Side-chain replacements in a minibinder against the toxin RelE

The target was the addiction module toxin RelE from Lactobacillus.

Target sequence: MCKKKLKFEMYERLNGHNEFYEYLNSLTVKEQAKLLSLIKQVELNGISVAVQQHWIGVIDSDIFKLRARFSNKRMRGLYFHVDDGKYVITHGFSKTTKKMPLRENKHAHDIRNEYYERKNYE

Starting binder sequence: SKREEVKERLREILAEQGKSLSDSQLDEVVDRIGARYRRFSDESLKQRLAEVLLQFGVSVSEETISELYEELKKYFDQ

Predicted starting complex, target first:
Amino acid sequence: MCKKKLKFEMYERLNGHNEFYEYLNSLTVKEQAKLLSLIKQVELNGISVAVQQHWIGVIDSDIFKLRARFSNKRMRGLYFHVDDGKYVITHGFSKTTKKMPLRENKHAHDIRNEYYERKNYE
Amino acid sequence: SKREEVKERLREILAEQGKSLSDSQLDEVVDRIGARYRRFSDESLKQRLAEVLLQFGVSVSEETISELYEELKKYFDQ
Repeated sequence: MCKKKLKFEMYERLNGHNEFYEYLNSLTVKEQAKLLSLIKQVELNGISVAVQQHWIGVIDSDIFKLRARFSNKRMRGLYFHVDDGKYVITHGFSKTTKKMPLRENKHAHDIRNEYYERKNYE
Repeated sequence: SKREEVKERLREILAEQGKSLSDSQLDEVVDRIGARYRRFSDESLKQRLAEVLLQFGVSVSEETISELYEELKKYFDQ
């Protein structure tokens, strides 16, 4: 069994929604497999390889994106780094234009804020 | 200063790979890695270093990340 260099977790909102899971369920089986395989490759190979392979990209100083494609479906998962080797995926969406939708960037930040507000309770 | 010395070592390593960062970007690298030093593992800090470089438009090999990190580690351990 190969050792992972990092771990992605899917965030569950305070309202009980796992938005990335819901996005995955909206995809075909082949699309799901491609996106999950991409995430696994990042976990196994690390960030430096993922950068060079264009599997990830930058949104801003806090938010990054996972990129997968199957046929004409351009799939994205937004994420942030939270702890030693631990990353949290906020949600997923399908990209329809070249430009990142501003709404999705804001949503990832809202989730990140919620994540840290919950951690402060603990 | 020790800080300027480590920044110059990072600049040299990056230059060998045809890459560069501004002085303020090098400061950010030192600060962002330092903020997690001692709390995070070496491997996690290398992953973070690759992320910080990506944010500045720089991509380098895993070997170069290790080389950069070793210089940062020397600086933080002083």

Every structure and binding effect described here was predicted by computation rather than measured.

Trial 1. Phe40Trp + Leu54Phe outperformed the starting design in silico by a wide margin. In the binder's third helix, Leu54 had rested against target Val51, Ile56, Gly57 and Val58. Phenylalanine kept these contacts and also reached target Phe64, suggesting that a broad ring suited this nonpolar patch. In a binder loop, Trp40 met the same target residues as its predecessor: His81, Asp83 and Asp84. Neither replacement could be credited alone, and both were carried forward as the baseline, the best design so far.

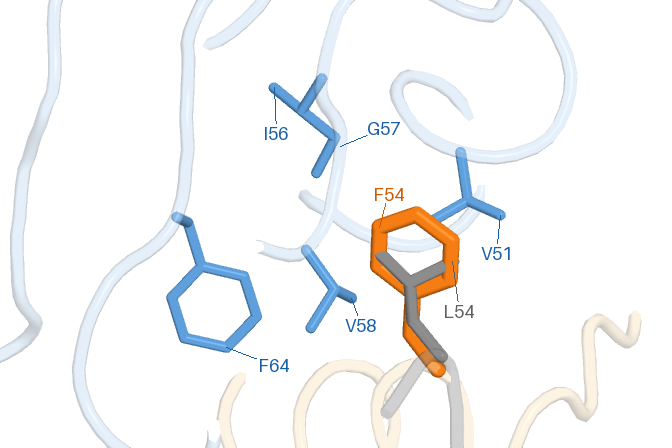
Leu54Phe, with the old side chain in gray, the new one in orange, and target Val51, Ile56, Gly57, Val58 and Phe64 in blue. Here and below, any dashes link polar atoms that lie close in one sampled model; the text follows the consensus of the predictions, so the two can differ.

Trial 2. With Trp40Phe + Glu43Ser, the modelled interface deteriorated sharply, and the baseline was kept. Binder Trp40 had covered target His81, Asp83 and Asp84, whereas binder Glu43 had only grazed target Lys5. The variant could not be placed reliably on the target. A smaller ring or a lost negative charge might have mattered, although the starting design had formed an interface with phenylalanine at position 40.

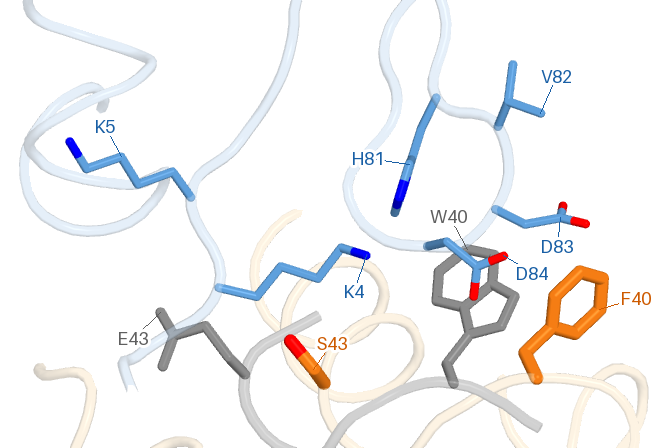
Trp40Phe + Glu43Ser, with target Lys4, Lys5 and His81 through Asp84.

Trial 3. Ser44Lys + Glu51Ile greatly underperformed the baseline in silico and was discarded. In the binder's third helix, Ser44 had hydrogen-bonded to target Asp84 and the Gly85 backbone, and Glu51 to target His81 and Tyr87. No dependable binding arrangement emerged for the variant. Isoleucine's side chain could not supply glutamate's hydrogen bonds, and lysine may have been too long for serine's place, despite a charge complementary to the aspartate.

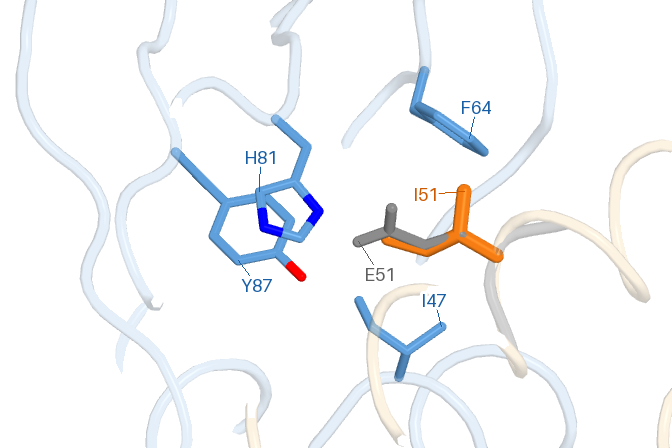
Glu51Ile, laid onto the earlier design's pose, with target Ile47, Phe64, His81 and Tyr87.

Trial 4. Ala50Thr + Ile65Pro caused a large deterioration of the modelled interface, and neither replacement was kept. Binder Ala50 had sat against target Ile47, while binder Ile65 had made only glancing contact with target Ser48. The variant's position on the target was uncertain. Proline, lacking a backbone amide hydrogen, may have disrupted the fourth helix, and branched threonine may have fitted poorly where alanine had been.

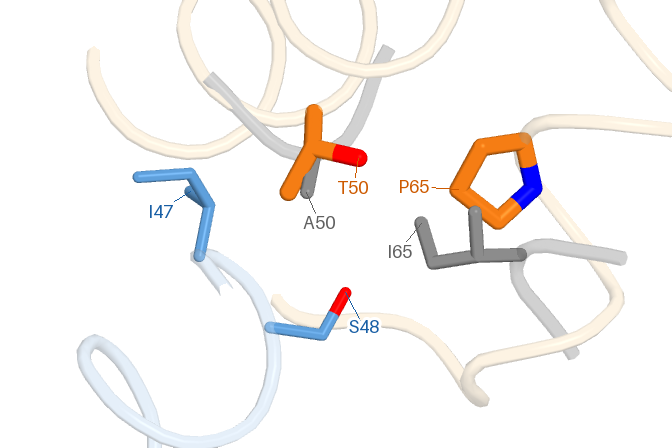
Ala50Thr + Ile65Pro beside target Ile47 and Ser48.

Trial 5. The variant Glu43Leu + Gln55Glu underperformed heavily in silico, leaving the baseline in place. Binder Glu43 had scarcely met target Lys5, but binder Gln55 had lain against target Val58, Ser61 and Phe64 and hydrogen-bonded to the target backbone at Asp60 and Ser61. The new contacts could not be established. Glutamate lacked glutamine's hydrogen-bond donor and would have brought a negative charge near target Asp60 and Asp62, a plausible cost that this pair did not isolate.

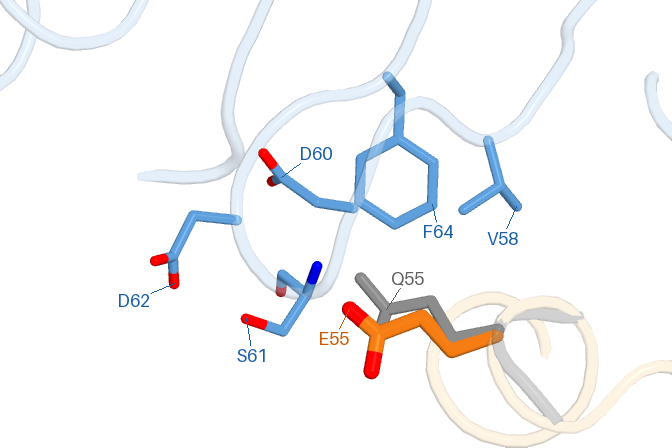
Gln55Glu, superimposed on the earlier design's pose, with target Val58, Asp60, Ser61, Asp62 and Phe64.

Trial 6. Ala50Ile alone made the modelled interface deteriorate markedly and was rejected. Alanine had touched target Ile47, and isoleucine reached target Ser48 as well. Some contacts appeared elsewhere, but binder Ser41 lost its backbone hydrogen bond to target Asp84, and binder Arg48 and Glu51 lost their packing against target His81 and Ile47, respectively. Extra bulk against the target helix may have shifted the binder, so that a local gain cost it the wider fit.

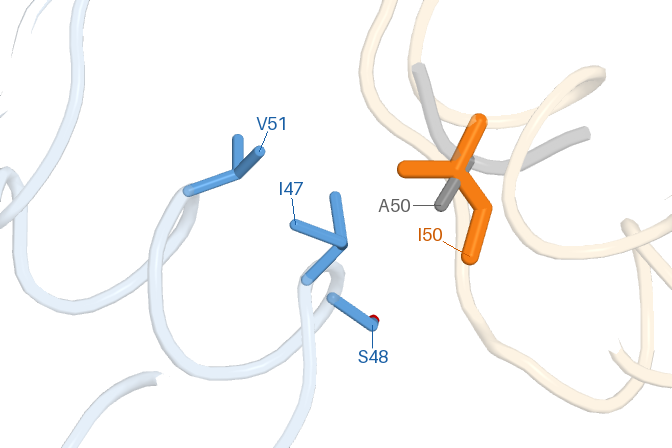
Ala50Ile with target Ile47, Ser48 and Val51.

Trial 7. Gln47Asp + Phe54Leu also underperformed substantially in silico and was dropped. Binder Asp47 still touched target Ile47 but lacked glutamine's hydrogen bond to its backbone, consistent with a shorter side chain that had no donor. Binder Leu54 retained most of the nonpolar patch but no longer reached target Phe64. Binder Arg48, Ala50 and Glu51 also lost packing contacts. Either replacement could have been responsible.

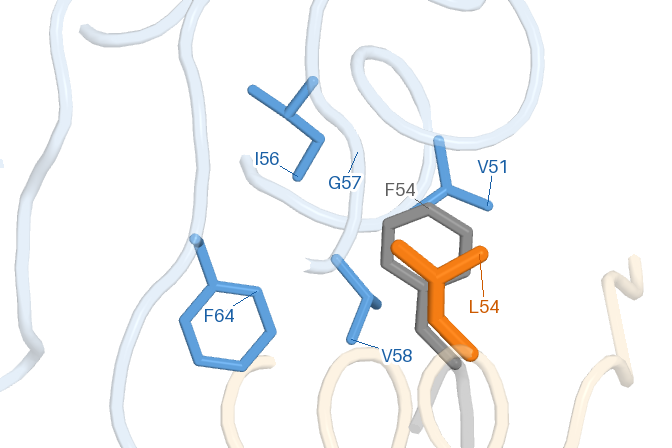
Phe54Leu with target Val51, Ile56, Gly57, Val58 and Phe64.

Trial 8. With Arg48Phe, the modelled interface improved, and this variant became the baseline. Both side chains lay against target His81 from the binder's third helix, so an aromatic ring may simply have made a better partner for histidine than flexible, positively charged arginine. Nearby, binder Gln47 exchanged its packing against target Ile47 for target Lys5 and Leu6. The gain came even though binder Ser41 lost a hydrogen bond to target Asp84 and binder Glu51 lost contact with target Ile47.

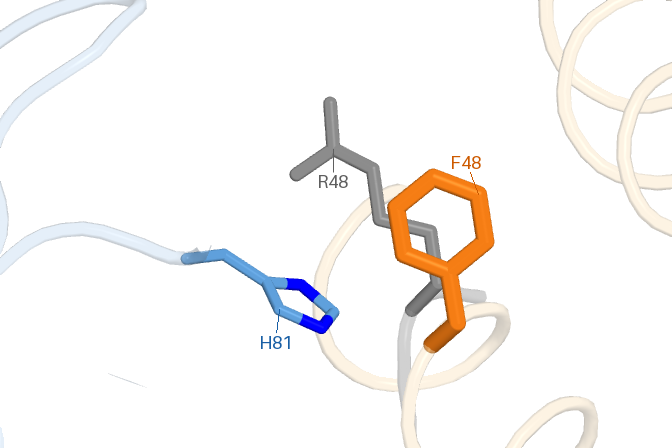
Arg48Phe beside target His81.

Trial 9. Glu51Asp underperformed the new baseline in silico and was not retained. Aspartate preserved the charge and the hydrogen bonds to target His81 and Tyr87, but traded packing against that histidine for target Ile47. Binder Gln47 lost touch with target Lys5 and Leu6, while binder Phe54 and Gln55 gained contacts. Making the same bonds with a side chain one carbon shorter may have required a less favorable placement of the helix.

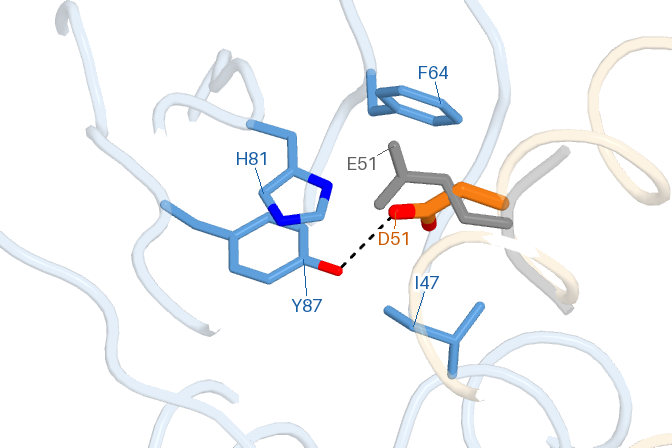
Glu51Asp with target Ile47, Phe64, His81 and Tyr87.

Trial 10. After Ala50Gln + Glu51Lys, the modelled interface deteriorated severely, so the baseline stood. Binder Ala50 had contacted target Ile47, and binder Glu51 had nestled among target Phe64, His81 and Tyr87, hydrogen-bonding to the last two. The prediction gave no trustworthy placement for the variant. Lysine reversed the charge and could not accept hydrogen bonds, while glutamine added bulk where isoleucine had already fared poorly. Both may have contributed.

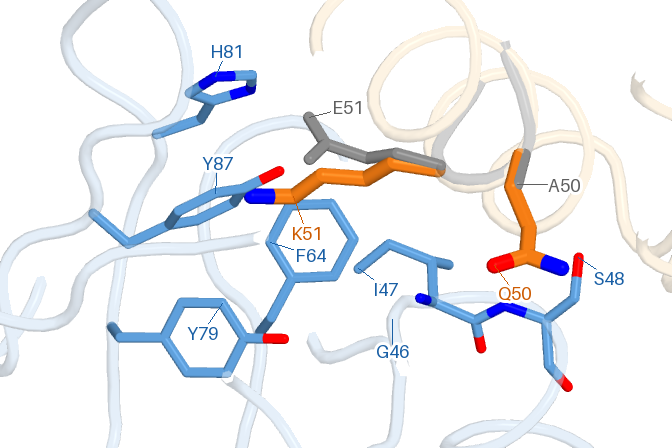
Ala50Gln + Glu51Lys, laid onto the earlier design's pose, with target residues including Ile47, Ser48, Phe64, His81 and Tyr87.

Trial 11. Gln47Leu + Gln55Phe underperformed in silico and was set aside. Binder Leu47 lay against target Leu6 and Ile47, and binder Phe55 against target Val58, Asp60 and Ser61. However, the glutamines' hydrogen bonds to the target backbone, at Ile47 and Ser61, were both gone. Nonpolar contact apparently did not make up for these bonds, although the share of each position remained unknown.

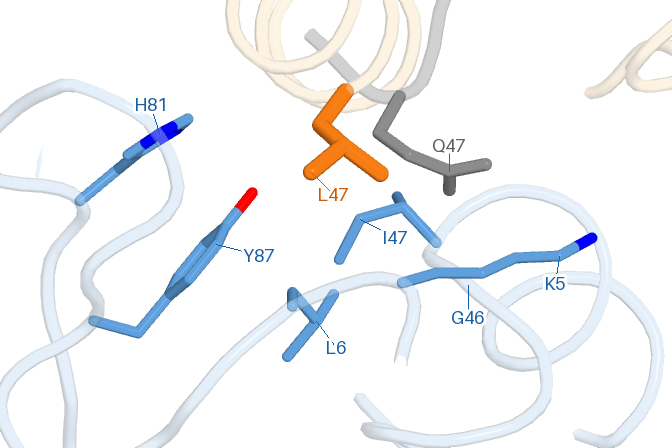
Gln47Leu with target Lys5, Leu6, Gly46, Ile47, His81 and Tyr87.

Trial 12. Gln47Asn led the modelled interface to deteriorate and was not adopted. Asparagine kept the hydrogen bond to the backbone of target Ile47 and the contact with target Leu6, but leaned on that isoleucine in place of target Lys5. Because the amide group survived, the result suggested that glutamine's extra reach mattered as well as its ability to bond.

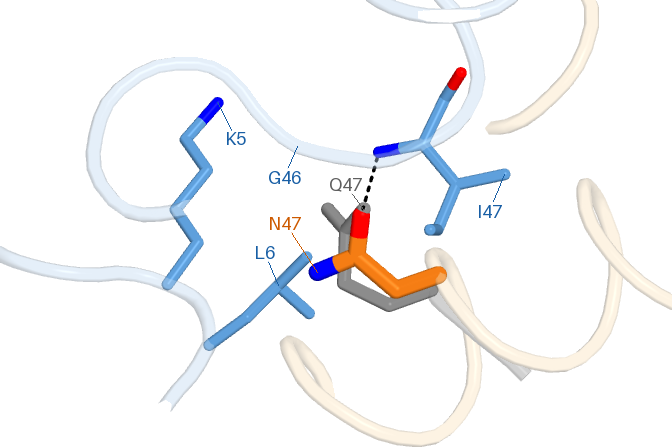
Gln47Asn with target Lys5, Leu6, Gly46 and Ile47.

Trial 13. Phe54Leu + Thr64Val underperformed by a large margin in silico, and the baseline remained. Binder Leu54 touched target Val51, Val58 and Phe64, but lost the ring's contacts with Ile56 and Gly57 on the target strand. Binder position 64 had no consistent contact with the target before or after. Poorer coverage of the strand was the more direct explanation, though an effect of valine within the binder could not be excluded.

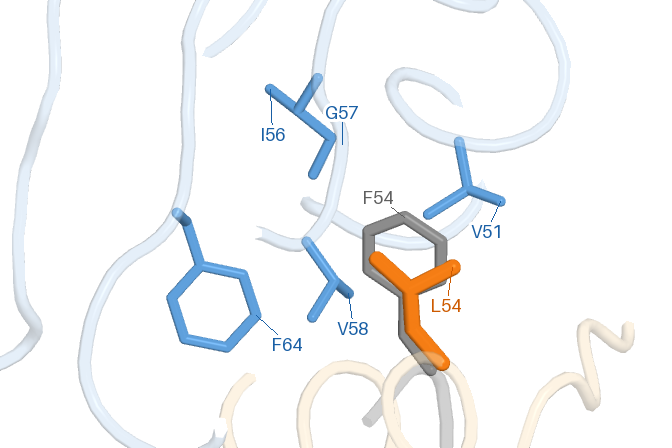
Phe54Leu beside target Val51, Ile56, Gly57, Val58 and Phe64.

Trial 14. With Phe54Ala, the modelled interface deteriorated, so phenylalanine stayed. Alanine reached only target Val51, giving up target Ile56, Gly57 and Val58. This single replacement supported a contribution from the ring. Yet the setback was milder than in either paired trial that introduced leucine, so side-chain size alone did not explain the outcomes, and the accompanying replacements may have added to those losses.

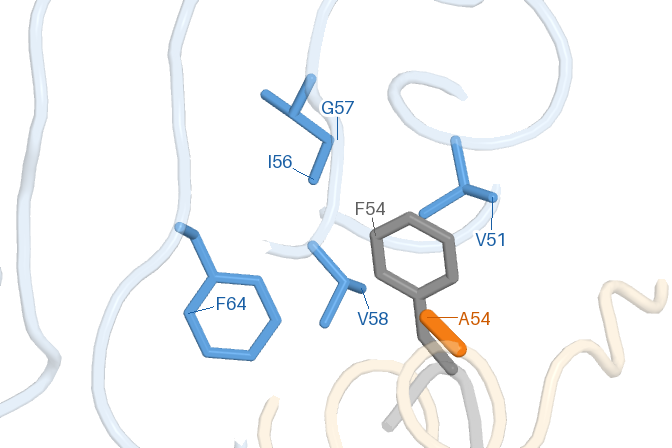
Phe54Ala with target Val51, Ile56, Gly57, Val58 and Phe64.

Trial 15. Ser44Arg + Gln55Ile strongly underperformed in silico and was discarded. Binder Ser44 had hydrogen-bonded to target Asp84, and binder Gln55 to the backbone of target Ser61. How the variant sat on the target was unresolved. Isoleucine could not reproduce the amide's bond, and arginine, like lysine earlier, may have been too large for position 44. Neither basic residue was tested alone.

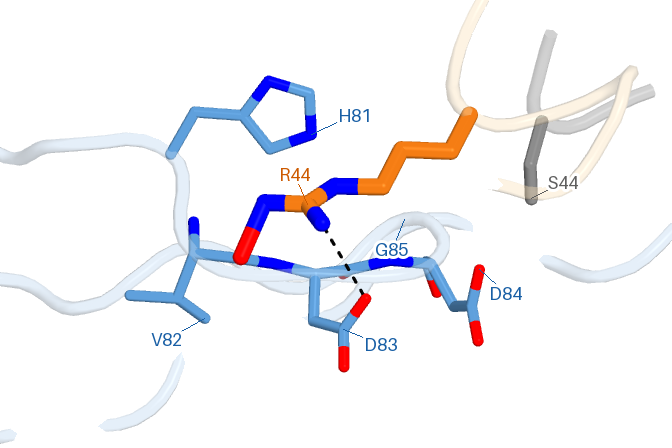
Ser44Arg with target His81, Val82, Asp83, Asp84 and Gly85.

Trial 16. Ser41Tyr made the modelled interface deteriorate and was not carried forward. This binder loop serine had only brushed target Asp84, whereas tyrosine formed a backbone hydrogen bond to it and reached target Met1 and Lys4. Meanwhile, target Lys5 lost both its contact with binder Gln47 and its salt bridge with binder Glu62. The new contacts near the target's amino terminus may have displaced more useful ones.

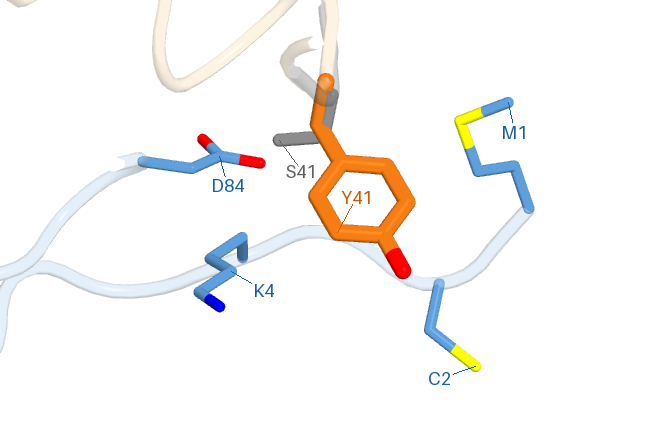
Ser41Tyr with target Met1, Cys2, Lys4 and Asp84.

The best design overall came from trial 8 and carried Phe40Trp + Arg48Phe + Leu54Phe. It far outperformed the starting design in silico, and its interface was predicted with confidence.

Final binder sequence: SKREEVKERLREILAEQGKSLSDSQLDEVVDRIGARYRRWSDESLKQFLAEVLFQFGVSVSEETISELYEELKKYFDQ

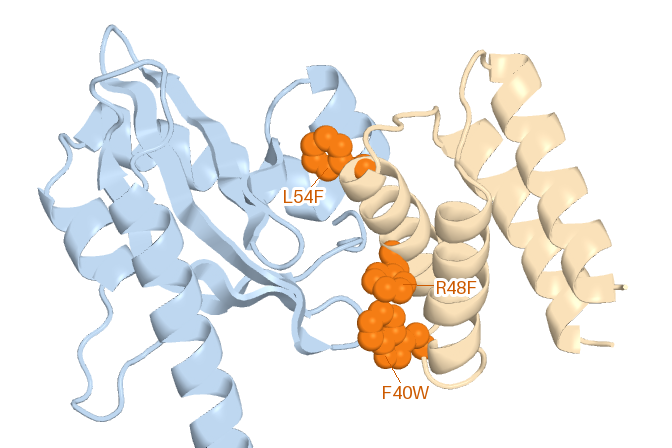
The whole final complex, with the target in pale blue, the binder in pale orange and the side chains that differ from the start as orange spheres.

Against this target, the predictions favored aromatic side chains at two sites. Binder Phe54 covered the nonpolar patch of target Val51, Ile56, Gly57 and Val58. Binder Phe48 and Trp40 met target His81, with the tryptophan extending to target Asp83 and Asp84, although its benefit was never isolated.

They also favored polar side chains of particular lengths along the binder's third helix: glutamate at 51 for target His81 and Tyr87, glutamine at 47 and 55 for the target backbone at Ile47 and Ser61, and serine at 44 for target Asp84. The evidence for binder positions 44 and 55 came only from paired replacements. Small Ala50 on the binder fitted against target Ile47. Binder Val60 added a backbone hydrogen bond to target Ser48, and binder Glu62 a salt bridge to target Lys5, though neither was varied.

The binder changes most clearly disfavored by the predictions were added bulk at 50, shorter side chains at 47 or 51, loss of the ring at 54 and tyrosine at 41. With less certainty about individual causes, they also argued against long basic residues at 44, nonpolar or positive residues at 51, loss of the amide at 47 or 55, and proline in the fourth helix.